A binder to this site on the Holliday junction resolvase RusA, a prophage-encoded endonuclease from Succinivibrio, must cover a chemically mixed surface. Aromatic and aliphatic side chains stand among charges and amides on exposed strands, and burying the former risks depriving the latter of water.

Target sequence: MKISFFVPGKPRGKGRPRFFKGHAVTDSKTREYEALVGERAQAAMNDLARCIGLKEADAIIDKPCDVYVVAFFAVPKSYSKVKRECALNQVLKPNKPDADNIAKIVLDGMNGIAFSDDAHVWRVVCEKRYSDTIEGVQVNVYWEEV

Starting minibinder, 74 residues: FLSFEEFLKAYKEYKKTGDTSYAYSFLRKFLGGDLSARALDVYFDALAFQAEQLGDKKILRDIREMYEFFKRLL

Here is the predicted structure of the unmutated complex.
């Protein structure tokens, strides 16, 4: 069993809370990105439910699953020709956001939508790479039907 | 190398000549050296989503053909 979805735009990660006037705040773009993950996950779950003949509420994953995340970054325009070539040849990798923070925002965005509890996720693979074709985050979730 | 246009060119050259070595070279670069079935699945799903957003049915068909071809090779 599989779902897959794509989250367009510059990849983002779950960051540490920032403080403003003594309050912990999350950047609005980070909140918007997490919501977009959830929106794309919900669309993928709705399509799955329709394809397998279930009601949407009955399609939620409540069994062990694994999650694959590939974050595709545009090559910065400030890179030299040589540095751009290294990035596109996968010699250079994106430094930020951290891969664990990308995995975190993706899992948080799917929680309660694709799976009932993120405790069901027994393996996460998260990769960062440059691309001149794709900018965004590909998410695939796999599980066994019992 | 990882340009979508270059990947399509490599696949079309393979279909024309039957030479798999050229296709393998581009696939290896495209997958970042990971030739697993799971990497193939994830990366081709990303390409398919891009083609769907552009509304390009010809490119989407070519991506699906390339996926099935490389799936048999791996």
């Amino acid at each position: 069993m599989k779902i897959s979805f794509f989250v367009p735009g510059k990849p983002r990660g779950k960051g540490r809370p920032r403080f403003f006037k003594g309050h912990a705040v999350t950047d609005s773009k980070t909140r918007e990105y997490e919501a977009l993950v959830g929106e794309r996950a919900q669309a993928a779950m709705n399509d799955l439910a329709r394809c397998i003949g279930l009601k949407e509420a009955d399609a939620i994953i409540d069994k062990p699953c694994d999650v694959y995340v590939v974050a595709f970054f545009a090559v910065p325009k400030s890179y030299s020709k040589v540095k751009r070539e290294c990035a596109l040849n996968q010699v250079l990798k994106p430094n930020k956001p951290d891969a664990d923070n990308i995995a975190k925002i993706v899992l948080d965005g799917m929680n309660g939508i694709a799976f009932s509890d993120d405790a069901h996720v027994w393996r996460v693979v998260c990769e960062k790479r440059y691309s001149d074709t794709i900018e965004g985050v590909q998410v695939n979730v796999y599980w066994e039907e019992v | 190398f990882l340009s979508f246009e270059e990947f399509l060119k490599a696949y079309k050259e393979y279909k024309k000549t039957g030479d798999t070595s050229y296709a393998y070279s581009f696939l290896r670069k495209f997958l970042g050296g990971d030739l697993s079935a799971r990497a193939l699945d994830v990366y081709f799903d990303a390409l398919a989503f891009q083609a769907e957003q552009l509304g390009d049915k010809k490119i989407l068909r070519d991506i699906r053909e390339m996926y099935e071809f490389f799936k048999r090779l791996l």

All structures here are computed, and every verdict on binding is a prediction from a modelled interface, not a measurement. The binder lays its third helix across the strands. Mutated residues belong to the binder, and the partners they touch belong to the target. Each mutant is compared with the parent sequence, the best design so far.

Lys16Arg+Phe49Arg changes a first-helix lysine with no lasting contact and a third-helix ring resting on the target's Ser4, Phe5, Phe6 and Gln138. In short, predicted binding is worse. No reliable pose emerges, though losing aromatic packing is a plausible cause.

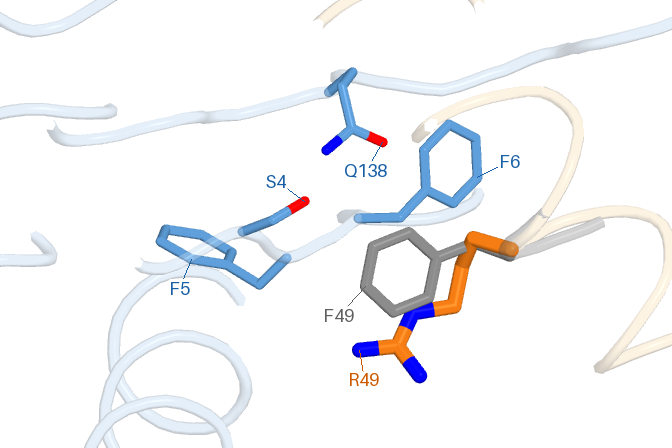
Phe49Arg beside target Ser4, Phe6 and Gln138, with the old side chain gray, the new orange and target residues blue. Throughout, dashed lines are the polar contacts of just the one model drawn; the discussion ignores those that don't recur across predictions.

Leu2Ser+Arg38Pro+Tyr43His replaces a loosely engaged leucine and two third-helix residues. Arg38 pairs with Asp66 and touches Tyr68 and Tyr142, but lies near Arg123; Tyr43 contacts Val70, Phe72, Glu127 and Arg129. The combination is predicted to improve binding greatly and becomes the parent sequence. Ser2 makes a backbone hydrogen bond to Asp132, Pro38 keeps both tyrosines, and His43 retains Val70, Arg129 and the hydrogen bond to Glu127. Elsewhere, binder Gln50 bonds to Thr133, while binder Asp41 loses its salt bridge to Lys2. Relief of repulsion from Arg123 may contribute, but no mutation is isolated.

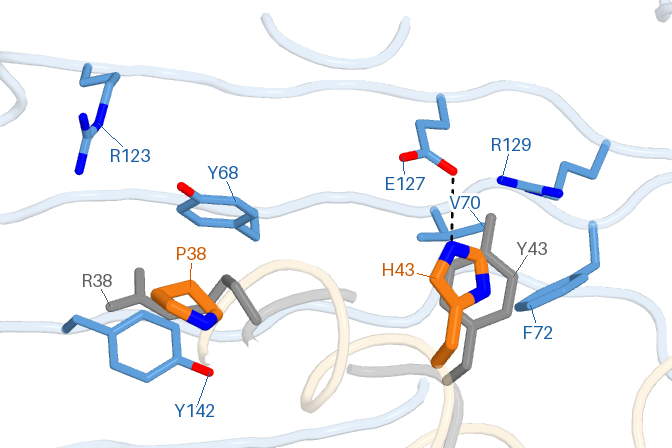
Tyr43His and Arg38Pro among target Tyr68, Val70, Arg123, Glu127 and Tyr142.

Consider Phe1Tyr+Ala39Pro+His43Gln, where Phe1 meets Asp132 and Thr133, Ala39 grazes Tyr68, and His43 bonds to Glu127. Predicted binding falls sharply. The complex cannot be placed confidently; a second consecutive proline may distort the third helix.

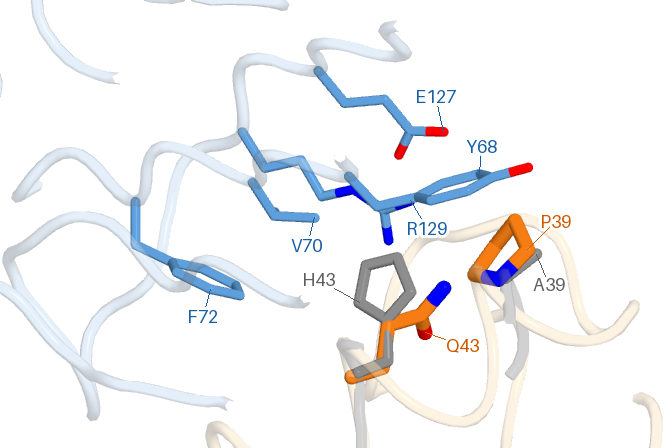
His43Gln and Ala39Pro near target Tyr68, Val70, Glu127 and Arg129.

Ser2Lys+Ala39Lys puts positive charges at the positions beside Asp132 and Tyr68. This mutant is expected to bind less well. The new lysines form salt bridges with Glu85 and Glu127 respectively, but binder Gln50 loses its bond to Thr133. The ion pairs may not repay the cost of shedding water.

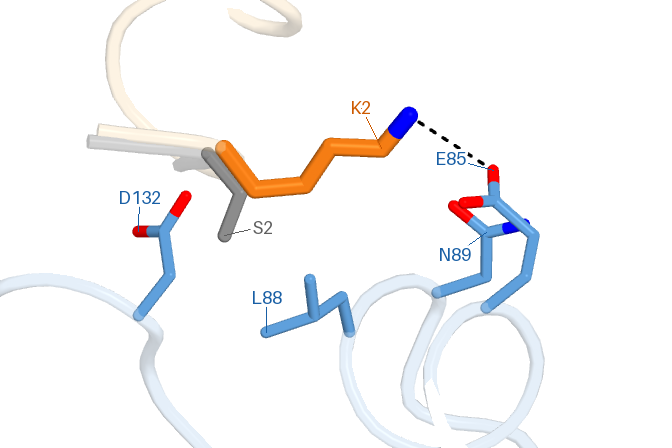
Ser2Lys beside target Glu85, Leu88 and Asp132.

Glu6Ile+Ala39Val+Ala46Val alters two residues that brush Leu88 and Tyr68, and an alanine seated against Phe72 and Gln138. The predicted result is much weaker binding. Ile6 stays peripheral, Val39 presses on Tyr68, and Val46 adds Ile134, so the contacts do not explain the loss. Beta-branched side chains may suit these helices poorly.

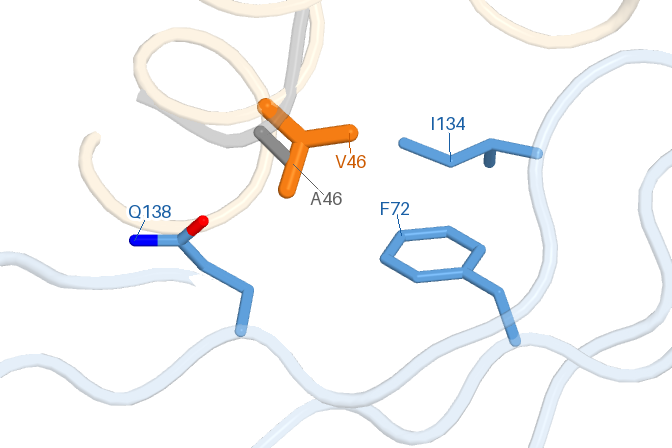
Ala46Val beside target Phe72, Ile134 and Gln138.

Phe1Tyr+Asp41Ser+Ala46Glu changes the ring on Thr133, the aspartate bonded to Tyr142, and the methyl against Phe72. It is expected to impair binding severely. There is no dependable pose, but burying a carboxylate beside Phe72 could be costly.

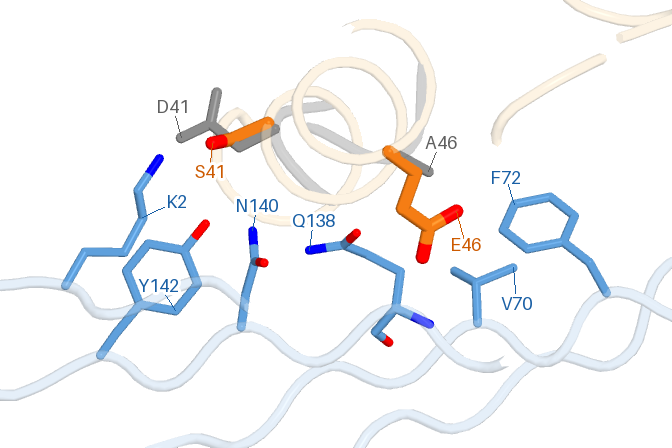
Ala46Glu and Asp41Ser, overlaid on the parent's pose, near target Lys2, Phe72, Gln138 and Tyr142.

Take Phe30His+Phe49Tyr, which alters a second-helix ring lying against Arg129 and the ring on Phe6. Modelled binding is far worse. His30 keeps a backbone hydrogen bond to Arg129 but loses the packing, while Tyr49 keeps Phe6 and bonds to Arg40. Binder Phe1 also stops resting on Thr133. The lost packing may outweigh the new bond.

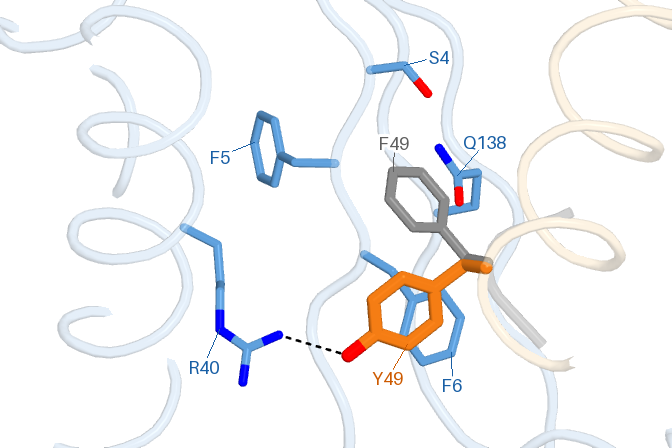
Phe49Tyr near target Phe6, Arg40 and Gln138.

Ser3Met+Phe49Tyr pairs the same mutation over Phe6 with one at a first-helix serine that has no steady partner. This mutant is predicted to bind better and becomes the parent sequence. Met3 reaches Phe72, and Tyr49 touches Phe6 and Ile134, plausibly extending the nonpolar contact. Because Tyr49 is common to both mutants, His30 is the likelier cause of the preceding loss.

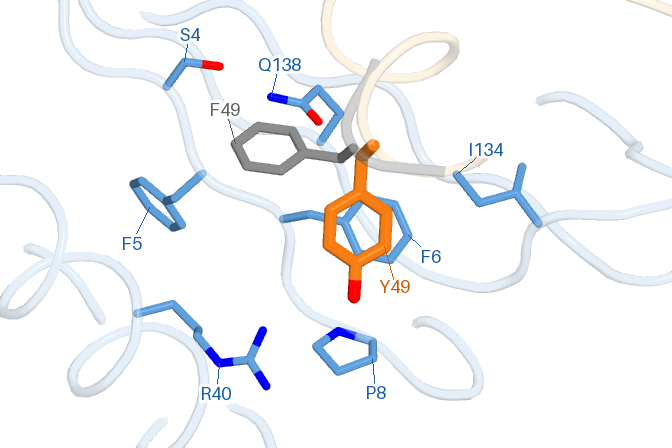
Phe49Tyr near target Phe6, Arg40 and Ile134.

Phe30Gly+Pro38Gly+Asp41Thr removes the ring on Arg129 and the proline on Tyr68 and Tyr142, and replaces an aspartate now only skimming the target. In brief, the computed outcome is weaker binding. Both glycines make backbone hydrogen bonds and Thr41 touches Tyr142, but binder Met3 leaves Phe72. Glycine presumably costs both packing and helix stability.

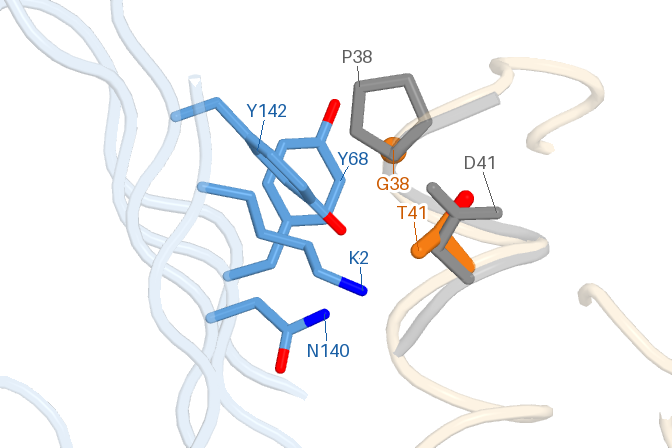
Asp41Thr and Pro38Gly near target Lys2, Tyr68 and Tyr142.

Ser2Asn+Pro38Leu+Ala39Gln enlarges the serine bonded to Asp132 and two neighbours of Tyr68. It is predicted to weaken binding greatly. Asn2 trades the side-chain bond to Asp132 for contact with Leu88, Leu38 keeps both tyrosines, and Gln39 bonds to Glu127. These contacts offer no clear reason for so large a drop.

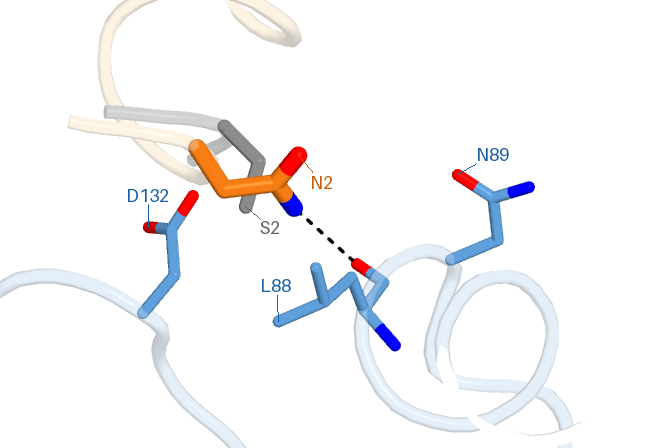
Ser2Asn beside target Leu88, Asn89 and Asp132.

Consider Pro38Ile+Val42Ala+Tyr49Lys, affecting the proline on the two tyrosines, a valine nestled among Tyr68, Val70, Gln138 and Asn140, and the ring on Phe6 and Ile134. Computed binding is much poorer. Ile38 retains its partners, but Ala42 loses Val70 and Gln138, and Lys49 loses Ile134. Thinner packing along the helix is a reasonable explanation.

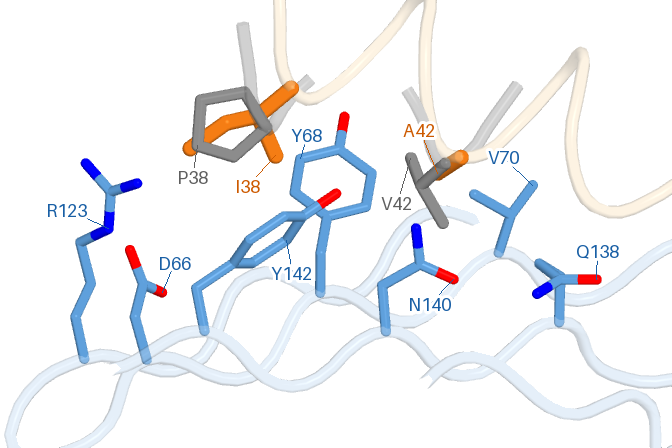
Val42Ala and Pro38Ile among target Tyr68, Val70, Gln138, Asn140 and Tyr142.

Val42Gln+Tyr49Leu again replaces the valine over Val70 and the ring over Phe6. The mutant is expected to bind far less well. No trustworthy pose results; a long polar side chain may fit the valine's niche badly, although leucine could share the blame.

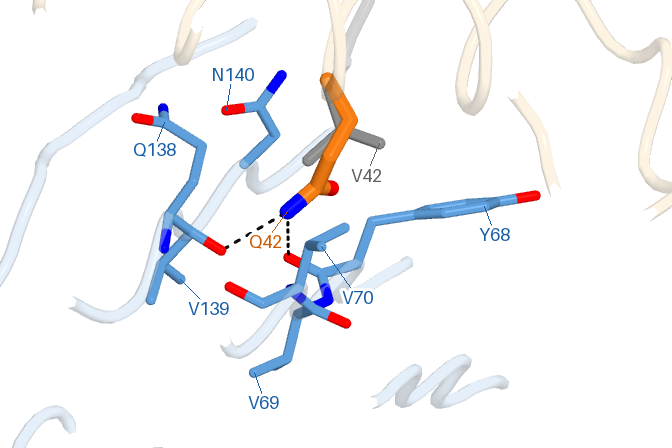
Val42Gln among target Tyr68, Val70, Gln138 and Asn140.

Phe1His+Ser2Gln+Asp41Glu changes the residues on Thr133 and Asp132, and the aspartate that scarcely reaches target Lys2, Asn140 and Tyr142. The modelled outcome is better binding, and this becomes the parent sequence. His1 makes backbone hydrogen bonds to Asp132 and Thr133, Gln2 rests on Leu88, and Glu41 forms a salt bridge with target Lys2 and a hydrogen bond with Tyr142. Glutamate's extra methylene appears to supply the reach, though the amino-terminal changes may matter too.

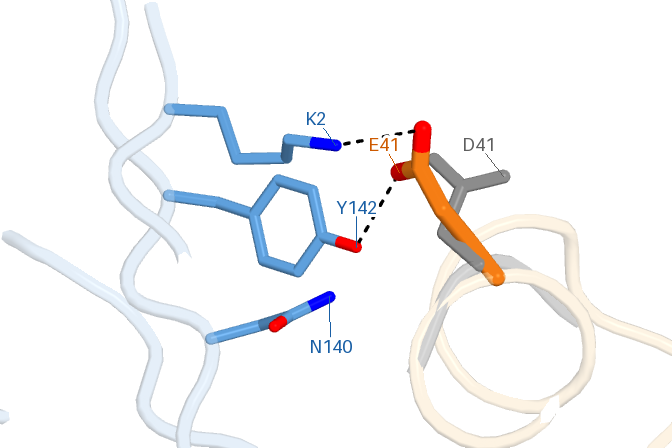
Asp41Glu beside target Lys2, Asn140 and Tyr142.

His1Met+Asp34Asn+Pro38Ala replaces the histidine on Asp132 and Thr133, a loop aspartate grazing Tyr68, and the proline on the tyrosines. It is expected to make little difference to binding, and the parent sequence stays. Met1 loses the backbone bonds but still covers Thr133, Asn34 remains marginal, and Ala38 keeps both tyrosines. Preserved packing may be sufficient here.

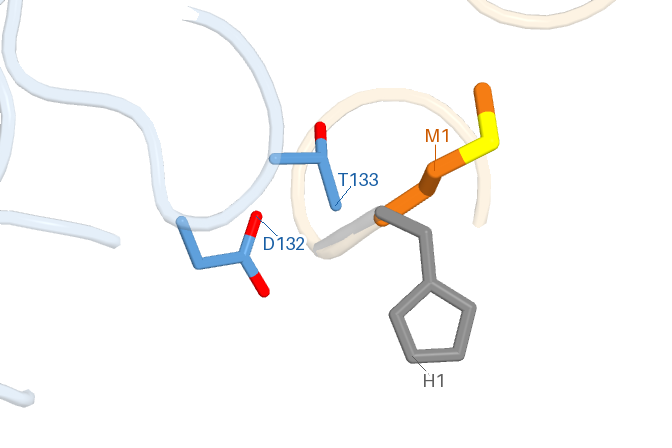
His1Met beside target Asp132 and Thr133.

Take Val42Thr+His43Tyr, where both original residues touch Val70 and the histidine bonds to Glu127 and Arg129. Predicted binding declines. Thr42 gains a hydrogen bond to Asn140 and Tyr43 meets Phe72, but both leave Val70 and the histidine's bonds vanish, apparently a poor exchange.

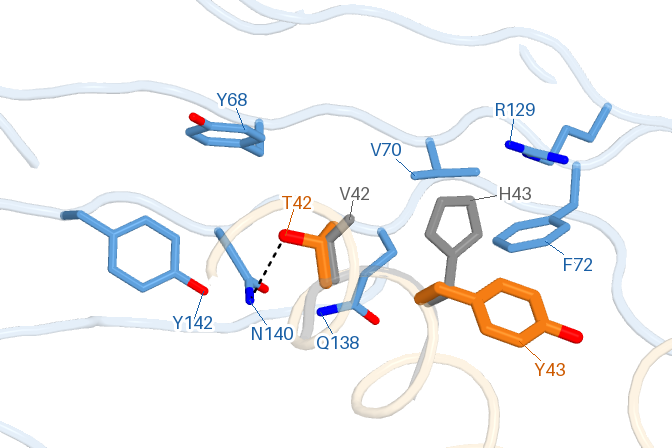
Val42Thr and His43Tyr among target Val70, Phe72, Arg129 and Asn140.

Ala39Val+Val42Asn+His43Lys changes the same pair over Val70 and the alanine near Tyr68. This mutant is expected to bind far worse. Val39 lies against Tyr68, Asn42 bonds to the target backbone, and Lys43 pairs with Glu127 but approaches Arg129. Charge repulsion and burial of an amide may both contribute.

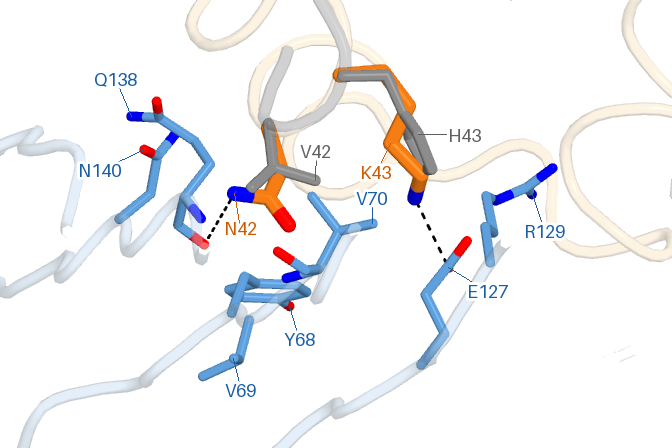
Val42Asn and His43Lys among target Val70, Glu127, Arg129 and Gln138.

The best design carries Phe1His+Leu2Gln+Ser3Met+Arg38Pro+Asp41Glu+Tyr43His+Phe49Tyr. Its interface is confidently modelled, and it is predicted to bind far better than the starting design.

Final sequence: HQMFEEFLKAYKEYKKTGDTSYAYSFLRKFLGGDLSAPALEVHFDALAYQAEQLGDKKILRDIREMYEFFKRLL

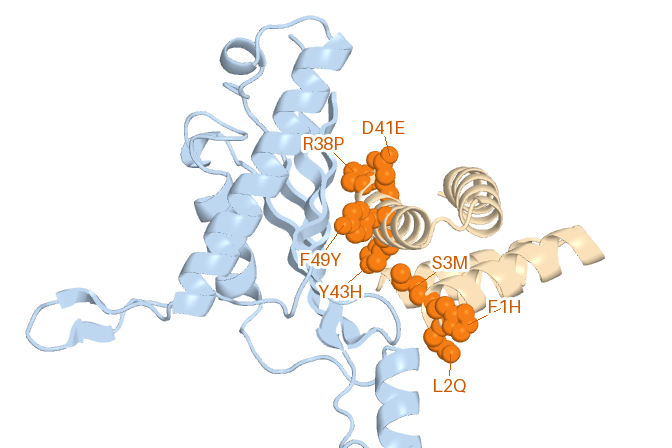
The final complex, with the target pale blue, the binder pale orange and side chains that differ from the start as orange spheres.

The predictions favor a third helix with compact side chains over the target's strands: proline or alanine at 38 against Tyr68 and Tyr142, valine at 42 over Val70, and alanine at 46 against Phe72. Polar binder residues flank this strip. Glu41 and Asp45 pair with target Lys2, His43 bonds to both Glu127 and Arg129, and Gln50 engages Thr133. At the edges, the favored binder has phenylalanine at 30 on Arg129, an aromatic ring at 49 on Phe6, methionine at 3 on Phe72, and amino-terminal backbone bonds to Asp132.

Because the mutations come in groups, these preferences remain inferences. The predictions argue against enlarging binder Ala39 or Ala46, making Val42 smaller or polar, and removing the aromatic packing at 30 or 49. An added salt bridge or hydrogen bond does not by itself ensure better predicted binding.